# Recognizing an SH3 domain with an antibody Fv

A surface that mixes charged and hydrophobic side chains poses a double problem. A binder must cover the nonpolar groups while supplying partners for the polar ones it takes away from water. Here that surface belongs to an SH3 domain-containing protein from Ascaridoidea, and the binder is an antibody Fv.

Target sequence: MTQVRAVYEFEAQPNSGELSISVDEVLTVLREGIEGGWLEGRNSRGQLGLFPESYVVKIDPTAAAPVCVFSFFLFDQKLLLK

Starting Fv: VH: EVQLVESGGGLVQPGGSLRLSCAASEIISDKATLRWVRQAPGKGLEWVSDIIGNRAKYYADSVKGRFSISRDNSKNTMYLQMSDLRAEDTAVYYCARLEYIDEYLKEVWGQGTTVTVSS VL: DIQMTQSPASLSASVGDRVTISCQASQDVDEEVNWYQHKPGRAPKLLIFDASNLQTGVPSRFSGSGSGTHFTLTISSLQPEDIATYYCLQYRRSPVTFGGGTKVEIK

Here is the predicted structure of the unmutated complex.
């Protein structure tokens, strides 16, 4: 499953279908391709909802401990552009 | 258990409009996905539209710009406003409610309402 | 858009046979594939969600497997009431897409 980490805090509006996220929180992505720059995801407590795609960064499960800043930076930057 | 009942189908001329309703027997969570799926005569299933809460609305390319999904939480009802109807929109339209609870998918379907677009 | 390609388009099998239906996604969809049974005049019925999870109330002869781009639905022992058209659906990316369906008949 694709995972992301929140880099900004986002507070959901009432009755919106949105999910509040906190900085450094890890979420699982459920649906992409949502108009307006949203992702549908699930937090570690099992709660579902929408959060801004631009407020999170993709986590590469195959990237162990980083050994080179340039390699990690380029890899991470390309994931964010998707 | 939640039950869904569609209504609003019927015969309409090309270019006409119809509003389909999908009434739920219980309160619909703002985390649930409400979905329209249709099947034209002799064809397979086709996804039409989803809505989550009051913010995320999704449409198949074939209906974008002509159909509008909405919900009224005070009536536990979802709507599909269909405009500029065409012969290819003739189908049985089903509504569904999908919600994950504790990693299990609760999914309920209505029995369908028939839309016929004909001169 | 993600295209879901089912095979075969139709099949005929005997009661008690093991039946396998395939679904190929044009892009990686993780495990976000559901399988539906659809009989004429009835609403679609969810059989398997998220590739491999059996829905409550569905007979245990139905099972699903796969991840990424290749998925299968298996009926371990075909029964007369399993005559239907079966569809895969991906929801990993909008627009949500169904496969073209597999019509299953009894010989």
């Amino acid at each position: 499953m694709t995972q992301v980490r929140a880099v900004y805090e986002f507070e959901a509006q009432p009755n919106s279908g949105e999910l509040s996220i906190s900085v450094d929180e890890v979420l699982t992505v459920l649906r992409e391709g949502i108009e307006g720059g949203w992702l549908e995801g699930r937090n570690s407590r099992g709660q579902l909802g929408l959060f801004p795609e631009s407020y999170v960064v993709k986590i590469d499960p195959t990237a162990a401990a980083p050994v080179c800043v340039f390699s990690f930076f380029l890899f991470d930057q390309k994931l964010l552009l998707k | 258990e939640v039950q869904l009942v569609e209504s609003g189908g019927g015969l309409v001329q090309p270019g006409g409009s119809l509003r389909l309703s999908c009434a739920a027997s219980e309160i619909i969570s703002d985390k649930a996905t409400l979905r329209w799926v249709r099947q034209a005569p002799g064809k397979g299933l086709e996804w039409v539209s989803d809505i989550i809460g009051n913010r995320a609305k999704y449409y198949a390319d074939s209906v974008k710009g002509r159909f509008s999904i909405s919900r009224d939480n005070s009536k536990n009802t979802m709507y599909l406003q269909m405009s500029d109807l065409r012969a290819e929109d003739t189908a049985v339209y089903y509504c569904a409610r999908l919600e994950y609870i504790d990693e299990y998918l609760k999914e309920v379907w209505g029995q369908g309402t028939t839309v016929t677009v004909s001169s | 858009d993600i295209q879901m390609t089912q095979s075969p388009a139709s099949l005929s099998a005997s009661v008690g046979d093991r039946v396998t239906i395939s679904c190929q996604a044009s892009q990686d969809v993780d495990e976000e594939v559901n399988w539906y049974q659809h009989k004429p005049g009835r609403a679609p019925k969810l059989l398997i969600f998220d590739a491999s999870n059996l829905q409550t109330g569905v007979p245990s002869r139905f099972s699903g497997s796969g991840s990424g781009t290749h998925f299968t639905l298996t009926i371990s022992s075909l029964q007369p009431e399993d005559i239907a058209t079966y569809y895969c659906l991906q929801y990993r990316r909008s627009p949500v897409t169904f496969g073209g369906g597999t019509k299953v008949e009894i010989k």

All structures and outcomes are computed rather than measured, with each change judged by how a structure prediction model scores the interface.

Binder residues carry H: or L: for the heavy or light chain, and target residues have no prefix. Numbering is sequential along each chain and follows no antibody scheme. Each step modifies the parent, the best design so far. The first parent has no reliably predicted binding pose.

## CDR-H1 and the light-chain loops

Step 1 makes H:D30->N in CDR-H1, and the design is inferior by the score. The amide removes a negative charge while keeping the shape, but neither version docks convincingly, so no contacts explain the difference.

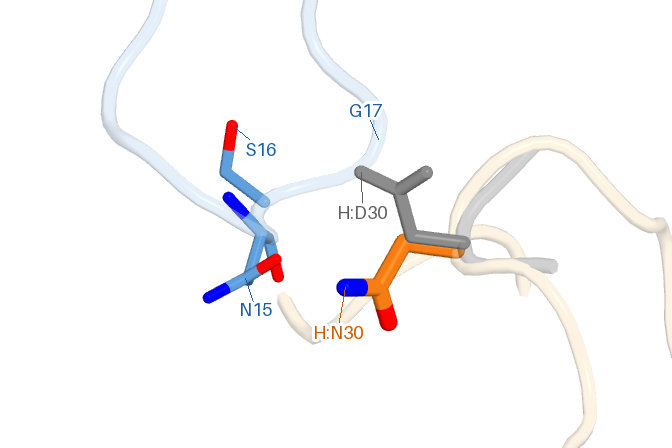
H:D30->N near N15, S16 and G17, with the old side chain in gray, the new one in orange and target residues in blue. The close-ups each come from a single predicted structure, whose polar contacts are dashed; only those that persist from model to model count as bonds in the text.

Step 2 tries L:S94->H in CDR-L3, and predicted affinity falls. With an imidazole in place of the hydroxyl, the pose remains too uncertain to interpret.

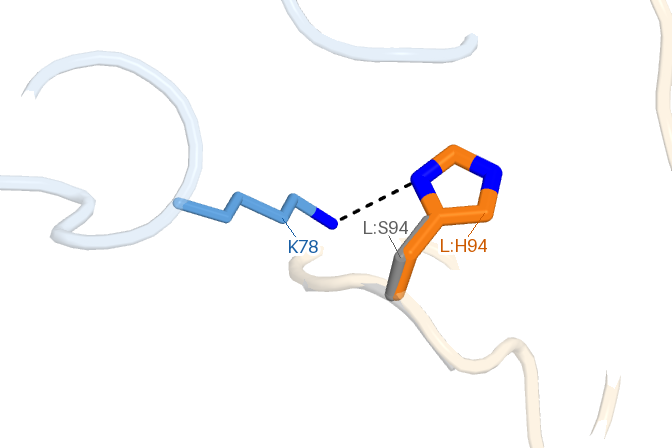
L:S94->H near K78, with the old binder laid onto the new pose.

With L:S94->N in step 3, the modelled interface improves. A credible pose emerges, in which the asparagine hydrogen-bonds to R31, rests against R31 and G33, and makes a backbone-to-backbone hydrogen bond with E32. An amide oxygen is a good acceptor for arginine, and its placement may be what the shorter serine and bulkier histidine cannot match. This design becomes the parent.

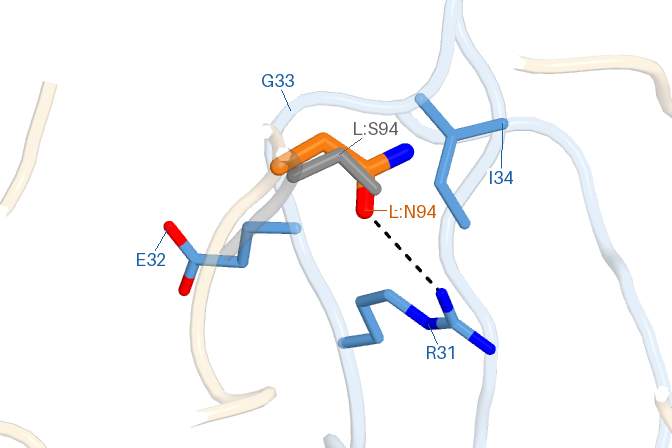
L:S94->N beside R31, E32, G33 and I34.

Step 4 introduces L:E32->L in CDR-L1, and predicted affinity rises. The glutamate lies against L30, whereas the leucine covers both L30 and M1, probably a better match for two nonpolar side chains. Nearby, L:D30 and L:E31 gain hydrogen bonds to the backbone of T2 and M1 respectively, and H:Y100 meets R42. The bond from L:R92 to T2 and the backbone bond from L:N94 to E32 are lost. The leucine is carried forward.

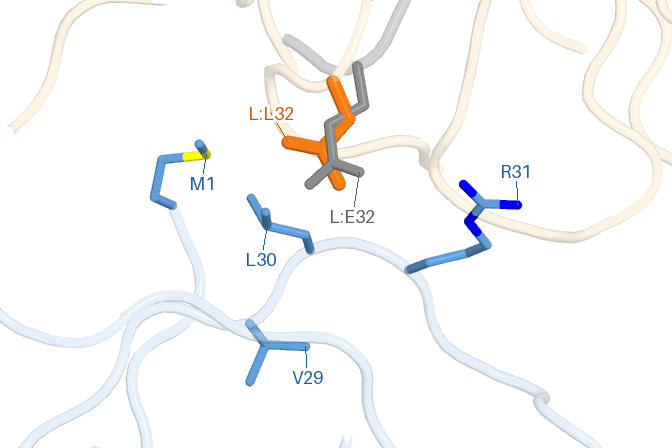
L:E32->L with M1, V29, L30 and R31.

In step 5, L:R93->L in CDR-L3 proves inferior by the score. Leucine still touches the target's E32 but cannot keep the arginine's salt bridge, and neighbouring L:R92 stops packing against that glutamate. This exposed acid appears to need a countercharge as well as cover.

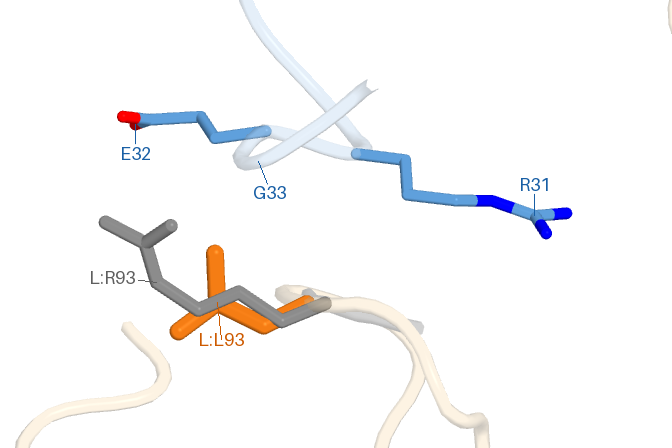
L:R93->L beside R31, E32 and G33.

## The heavy chain and the loops around N15 and E35

Step 6 makes H:D30->S, and the modelled interface deteriorates. The aspartate only grazes N15, and the serine grazes N15 and G17. Elsewhere, H:R55 loses a hydrogen bond to Q13 while L:R92 gains one to the backbone of L30. This exchange offers no clear explanation, and the parent stands.

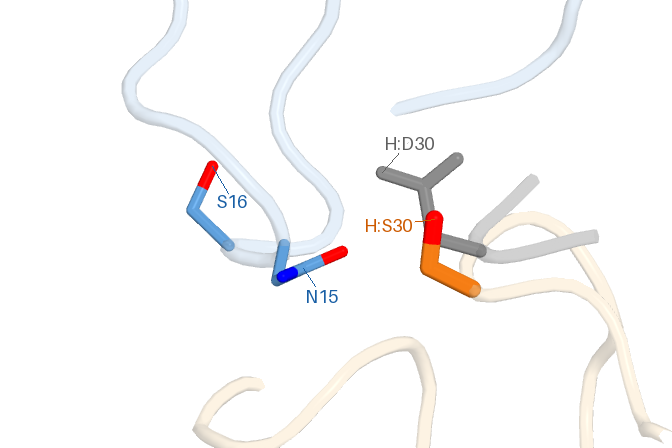
H:D30->S near N15 and S16.

Step 7 brings H:Y58->D to CDR-H2, and predicted affinity rises sharply. The tyrosine leans on R31, whereas the aspartate accepts a hydrogen bond from the backbone of E35, despite the like charge of that side chain.

The surrounding contacts shift too. H:I52 leaves G17 for R31 and I34, H:K31 bonds to the backbone of L48, and H:N54 and H:R55 give up contacts with N15 and S16 respectively. Removing the ring plausibly lets the heavy chain settle against R31 and I34, so the gain may owe as much to size as to the new bond. The aspartate joins the parent.

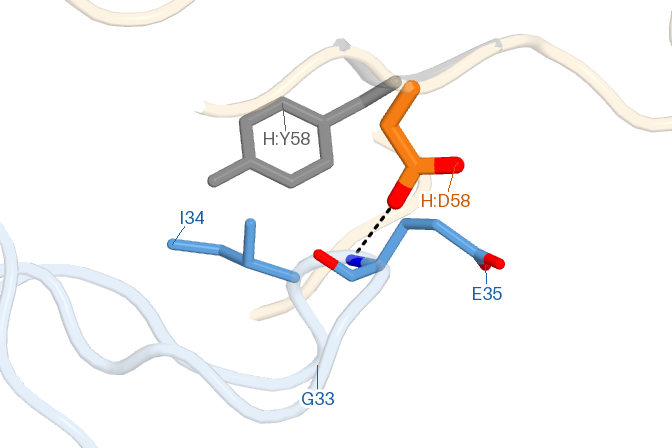
H:Y58->D near G33, I34 and E35, with the old binder laid onto the new pose.

## CDR-H3 and the rim near M1

After H:E103->Q in step 8, predicted affinity is about the same. This CDR-H3 glutamate packs against R42 without a salt bridge, and glutamine merely brushes it. The charge seems to contribute little, and the change is not kept.

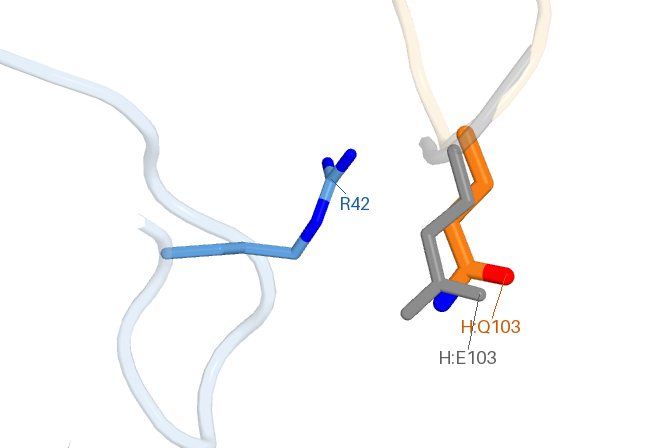
H:E103->Q beside R42.

Step 9 tests L:E31->F in CDR-L1, and the modelled interface deteriorates. The glutamate rests on M1, but the phenylalanine finds no lasting contact, and L:D30 loses its hydrogen bonds to T2. A nearby methionine is evidently not enough to accommodate a ring, which may unsettle this edge of the interface.

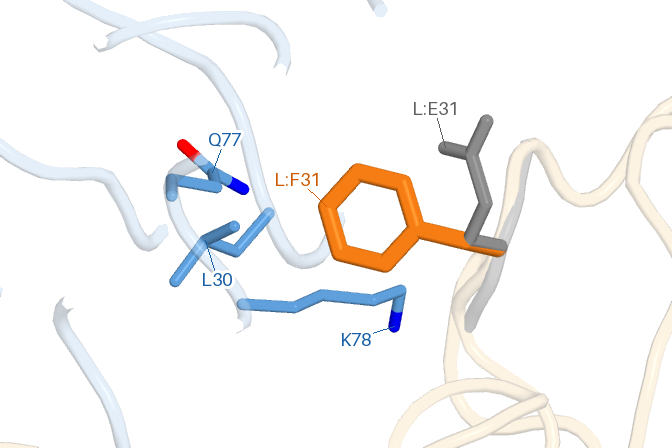
L:E31->F with L30, Q77 and K78, the old binder laid onto the new pose.

In step 10, H:K106->T in CDR-H3 leaves the score essentially level. Neither residue makes a persistent contact with the target, which fits the indifference to length and charge. The parent keeps its lysine.

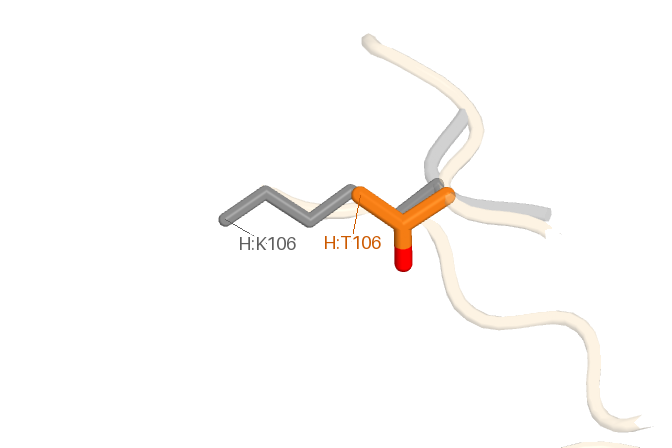
H:K106->T, with no target residue close enough to draw.

## CDR-H2 facing R31, I34 and W38

Step 11 makes H:A56->P, and predicted affinity falls steeply. The alanine lightly touches I34, E35, W38 and L50, while proline holds none of these contacts. H:I52 retreats from R31 and I34 to G17, and H:K31 loses the backbone of L48, undoing gains from step 7. H:D30 picks up a bond to the backbone of N15, but H:K57 comes close to the like charge of R31.

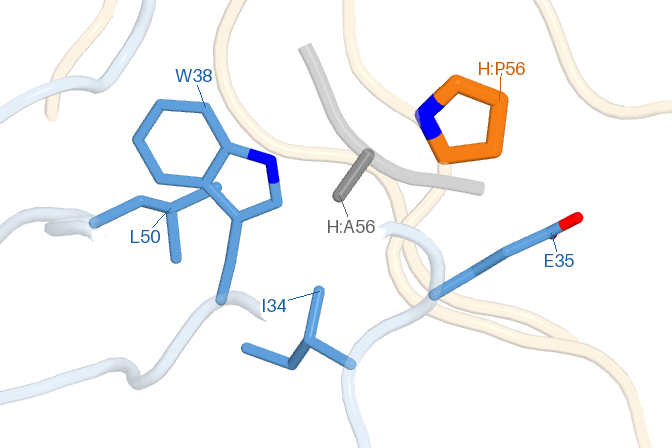
H:A56->P facing I34, E35, W38 and L50.

With H:A56->V in step 12, the design is far inferior by the score. Valine also loses touch with the target, and the same H:I52 and H:K31 contacts vanish. H:K57 again approaches R31. Its new salt bridge to E40 and a bond from L:N94 to the backbone of G33 do not compensate. Since valine and proline have such similar effects, the likely cause is too little room or an altered loop shape. Alanine stays.

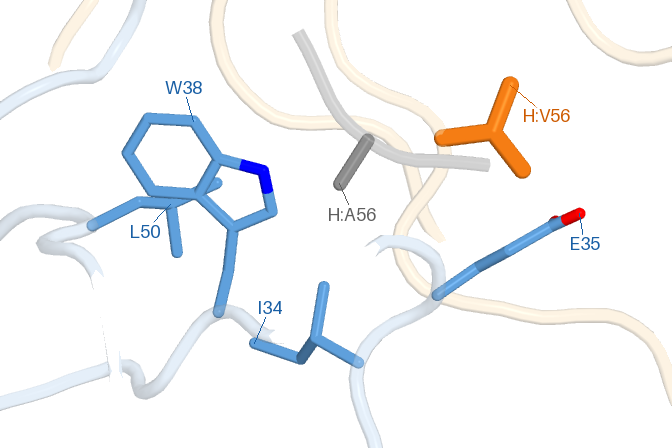
H:A56->V facing I34, E35, W38 and L50.

Step 13 reverses a charge with H:D50->R, and the modelled interface deteriorates severely. The aspartate forms a salt bridge with R31, and with arginine in its place no dependable pose remains. A longer, positive side chain presumably repels and crowds R31, so the parent retains the acid.

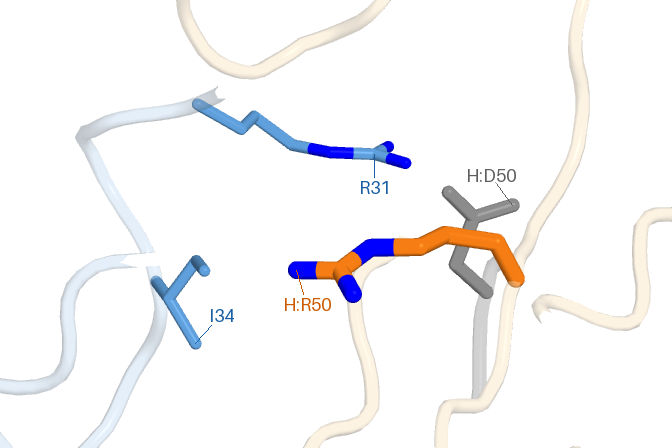
H:D50->R near R31 and I34.

## CDR-H1 and CDR-L3 around N15 and R31

Step 14 combines H:D30->S with L:Y91->N, and predicted affinity rises. Serine lies against N15 as the aspartate does, and the CDR-L3 asparagine skims L30 and R31 as the tyrosine does, so the contacts do not explain the gain. The serine change is unfavorable in step 6, but on a different parent, and the asparagine is never tested alone. Neither can take the credit, and both are carried forward.

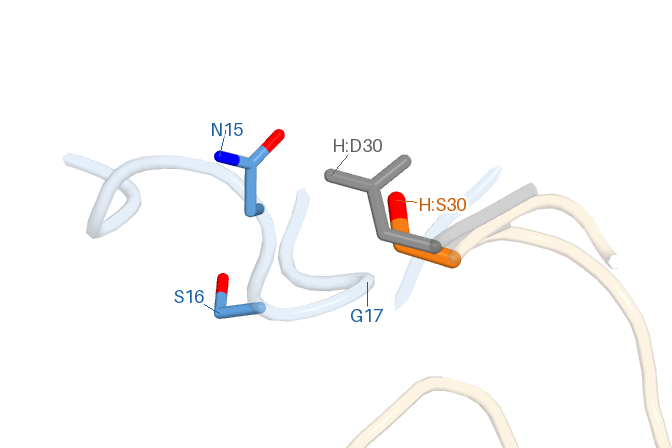
H:D30->S, one of the two changes, near N15, S16 and G17.

In step 15, H:R35->E leaves the modelled interface about as good as before. It removes a positive charge close to R31, but the glutamate forms no stable contact of its own. H:A56 gains packing with W38 and L50, and the backbone of L:N91 bonds to R31, while H:I52 loses its contact with R31. These effects may cancel, and the change is not adopted.

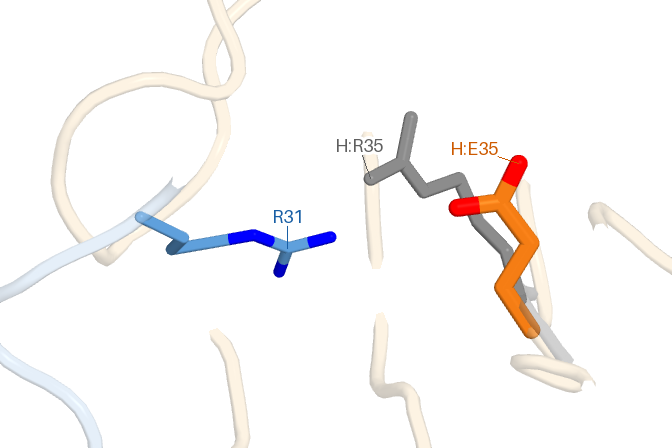
H:R35->E near R31.

Step 16 makes H:T33->V, and predicted affinity hardly moves. Valine has threonine's shape without its hydroxyl, so the hydrogen bond to R31 gives way to faint contact with R31 and E40. H:D58 gains contact with I34 and L:N94 with G33, while H:I52 loses R31 and I34, and H:K31 loses its bond to the backbone of E18. The threonine's bond appears dispensable, though the parent is left unchanged.

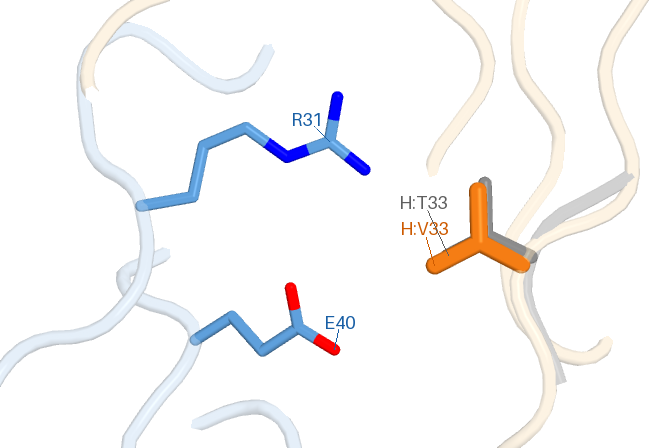
H:T33->V beside R31 and E40.

## The assembled interface

The best design is the one from step 14, carrying H:D30->S, H:Y58->D, L:E32->L, L:Y91->N and L:S94->N. It is far superior to the start by the score, and its interface is predicted with confidence.

Final Fv: VH: EVQLVESGGGLVQPGGSLRLSCAASEIISSKATLRWVRQAPGKGLEWVSDIIGNRAKDYADSVKGRFSISRDNSKNTMYLQMSDLRAEDTAVYYCARLEYIDEYLKEVWGQGTTVTVSS VL: DIQMTQSPASLSASVGDRVTISCQASQDVDELVNWYQHKPGRAPKLLIFDASNLQTGVPSRFSGSGSGTHFTLTISSLQPEDIATYYCLQNRRNPVTFGGGTKVEIK

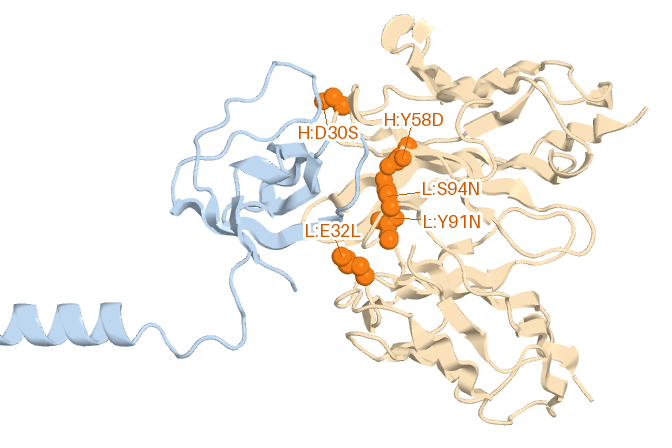
The whole final complex, with the target in pale blue, the binder in pale orange and side chains that differ from the start as orange spheres.

## What this target wants

The predictions favor an interface built around R31, with an acid at H:50 to pair with it and an asparagine at L:94 to hydrogen-bond to it. The adjacent E32 favors a positive partner at L:93, joined in the final model by L:R92. A leucine at L:32 suits the nonpolar M1 and L30.

In CDR-H2, the predictions favor compact residues: alanine at H:56 and aspartate at H:58, which bonds to the backbone of E35. Both accompany the packing of H:I52 against R31 and I34. Serine at H:30 and asparagine at L:91 are supported only as a pair, while H:33, H:35, H:103 and H:106 tolerate the substitutions tried.

The changes to avoid are a positive charge at H:50, valine or proline at H:56, loss of the charge at L:93 and a phenylalanine at L:31. Added hydrophobicity helps in these models only where the new side chain actually reaches a nonpolar partner.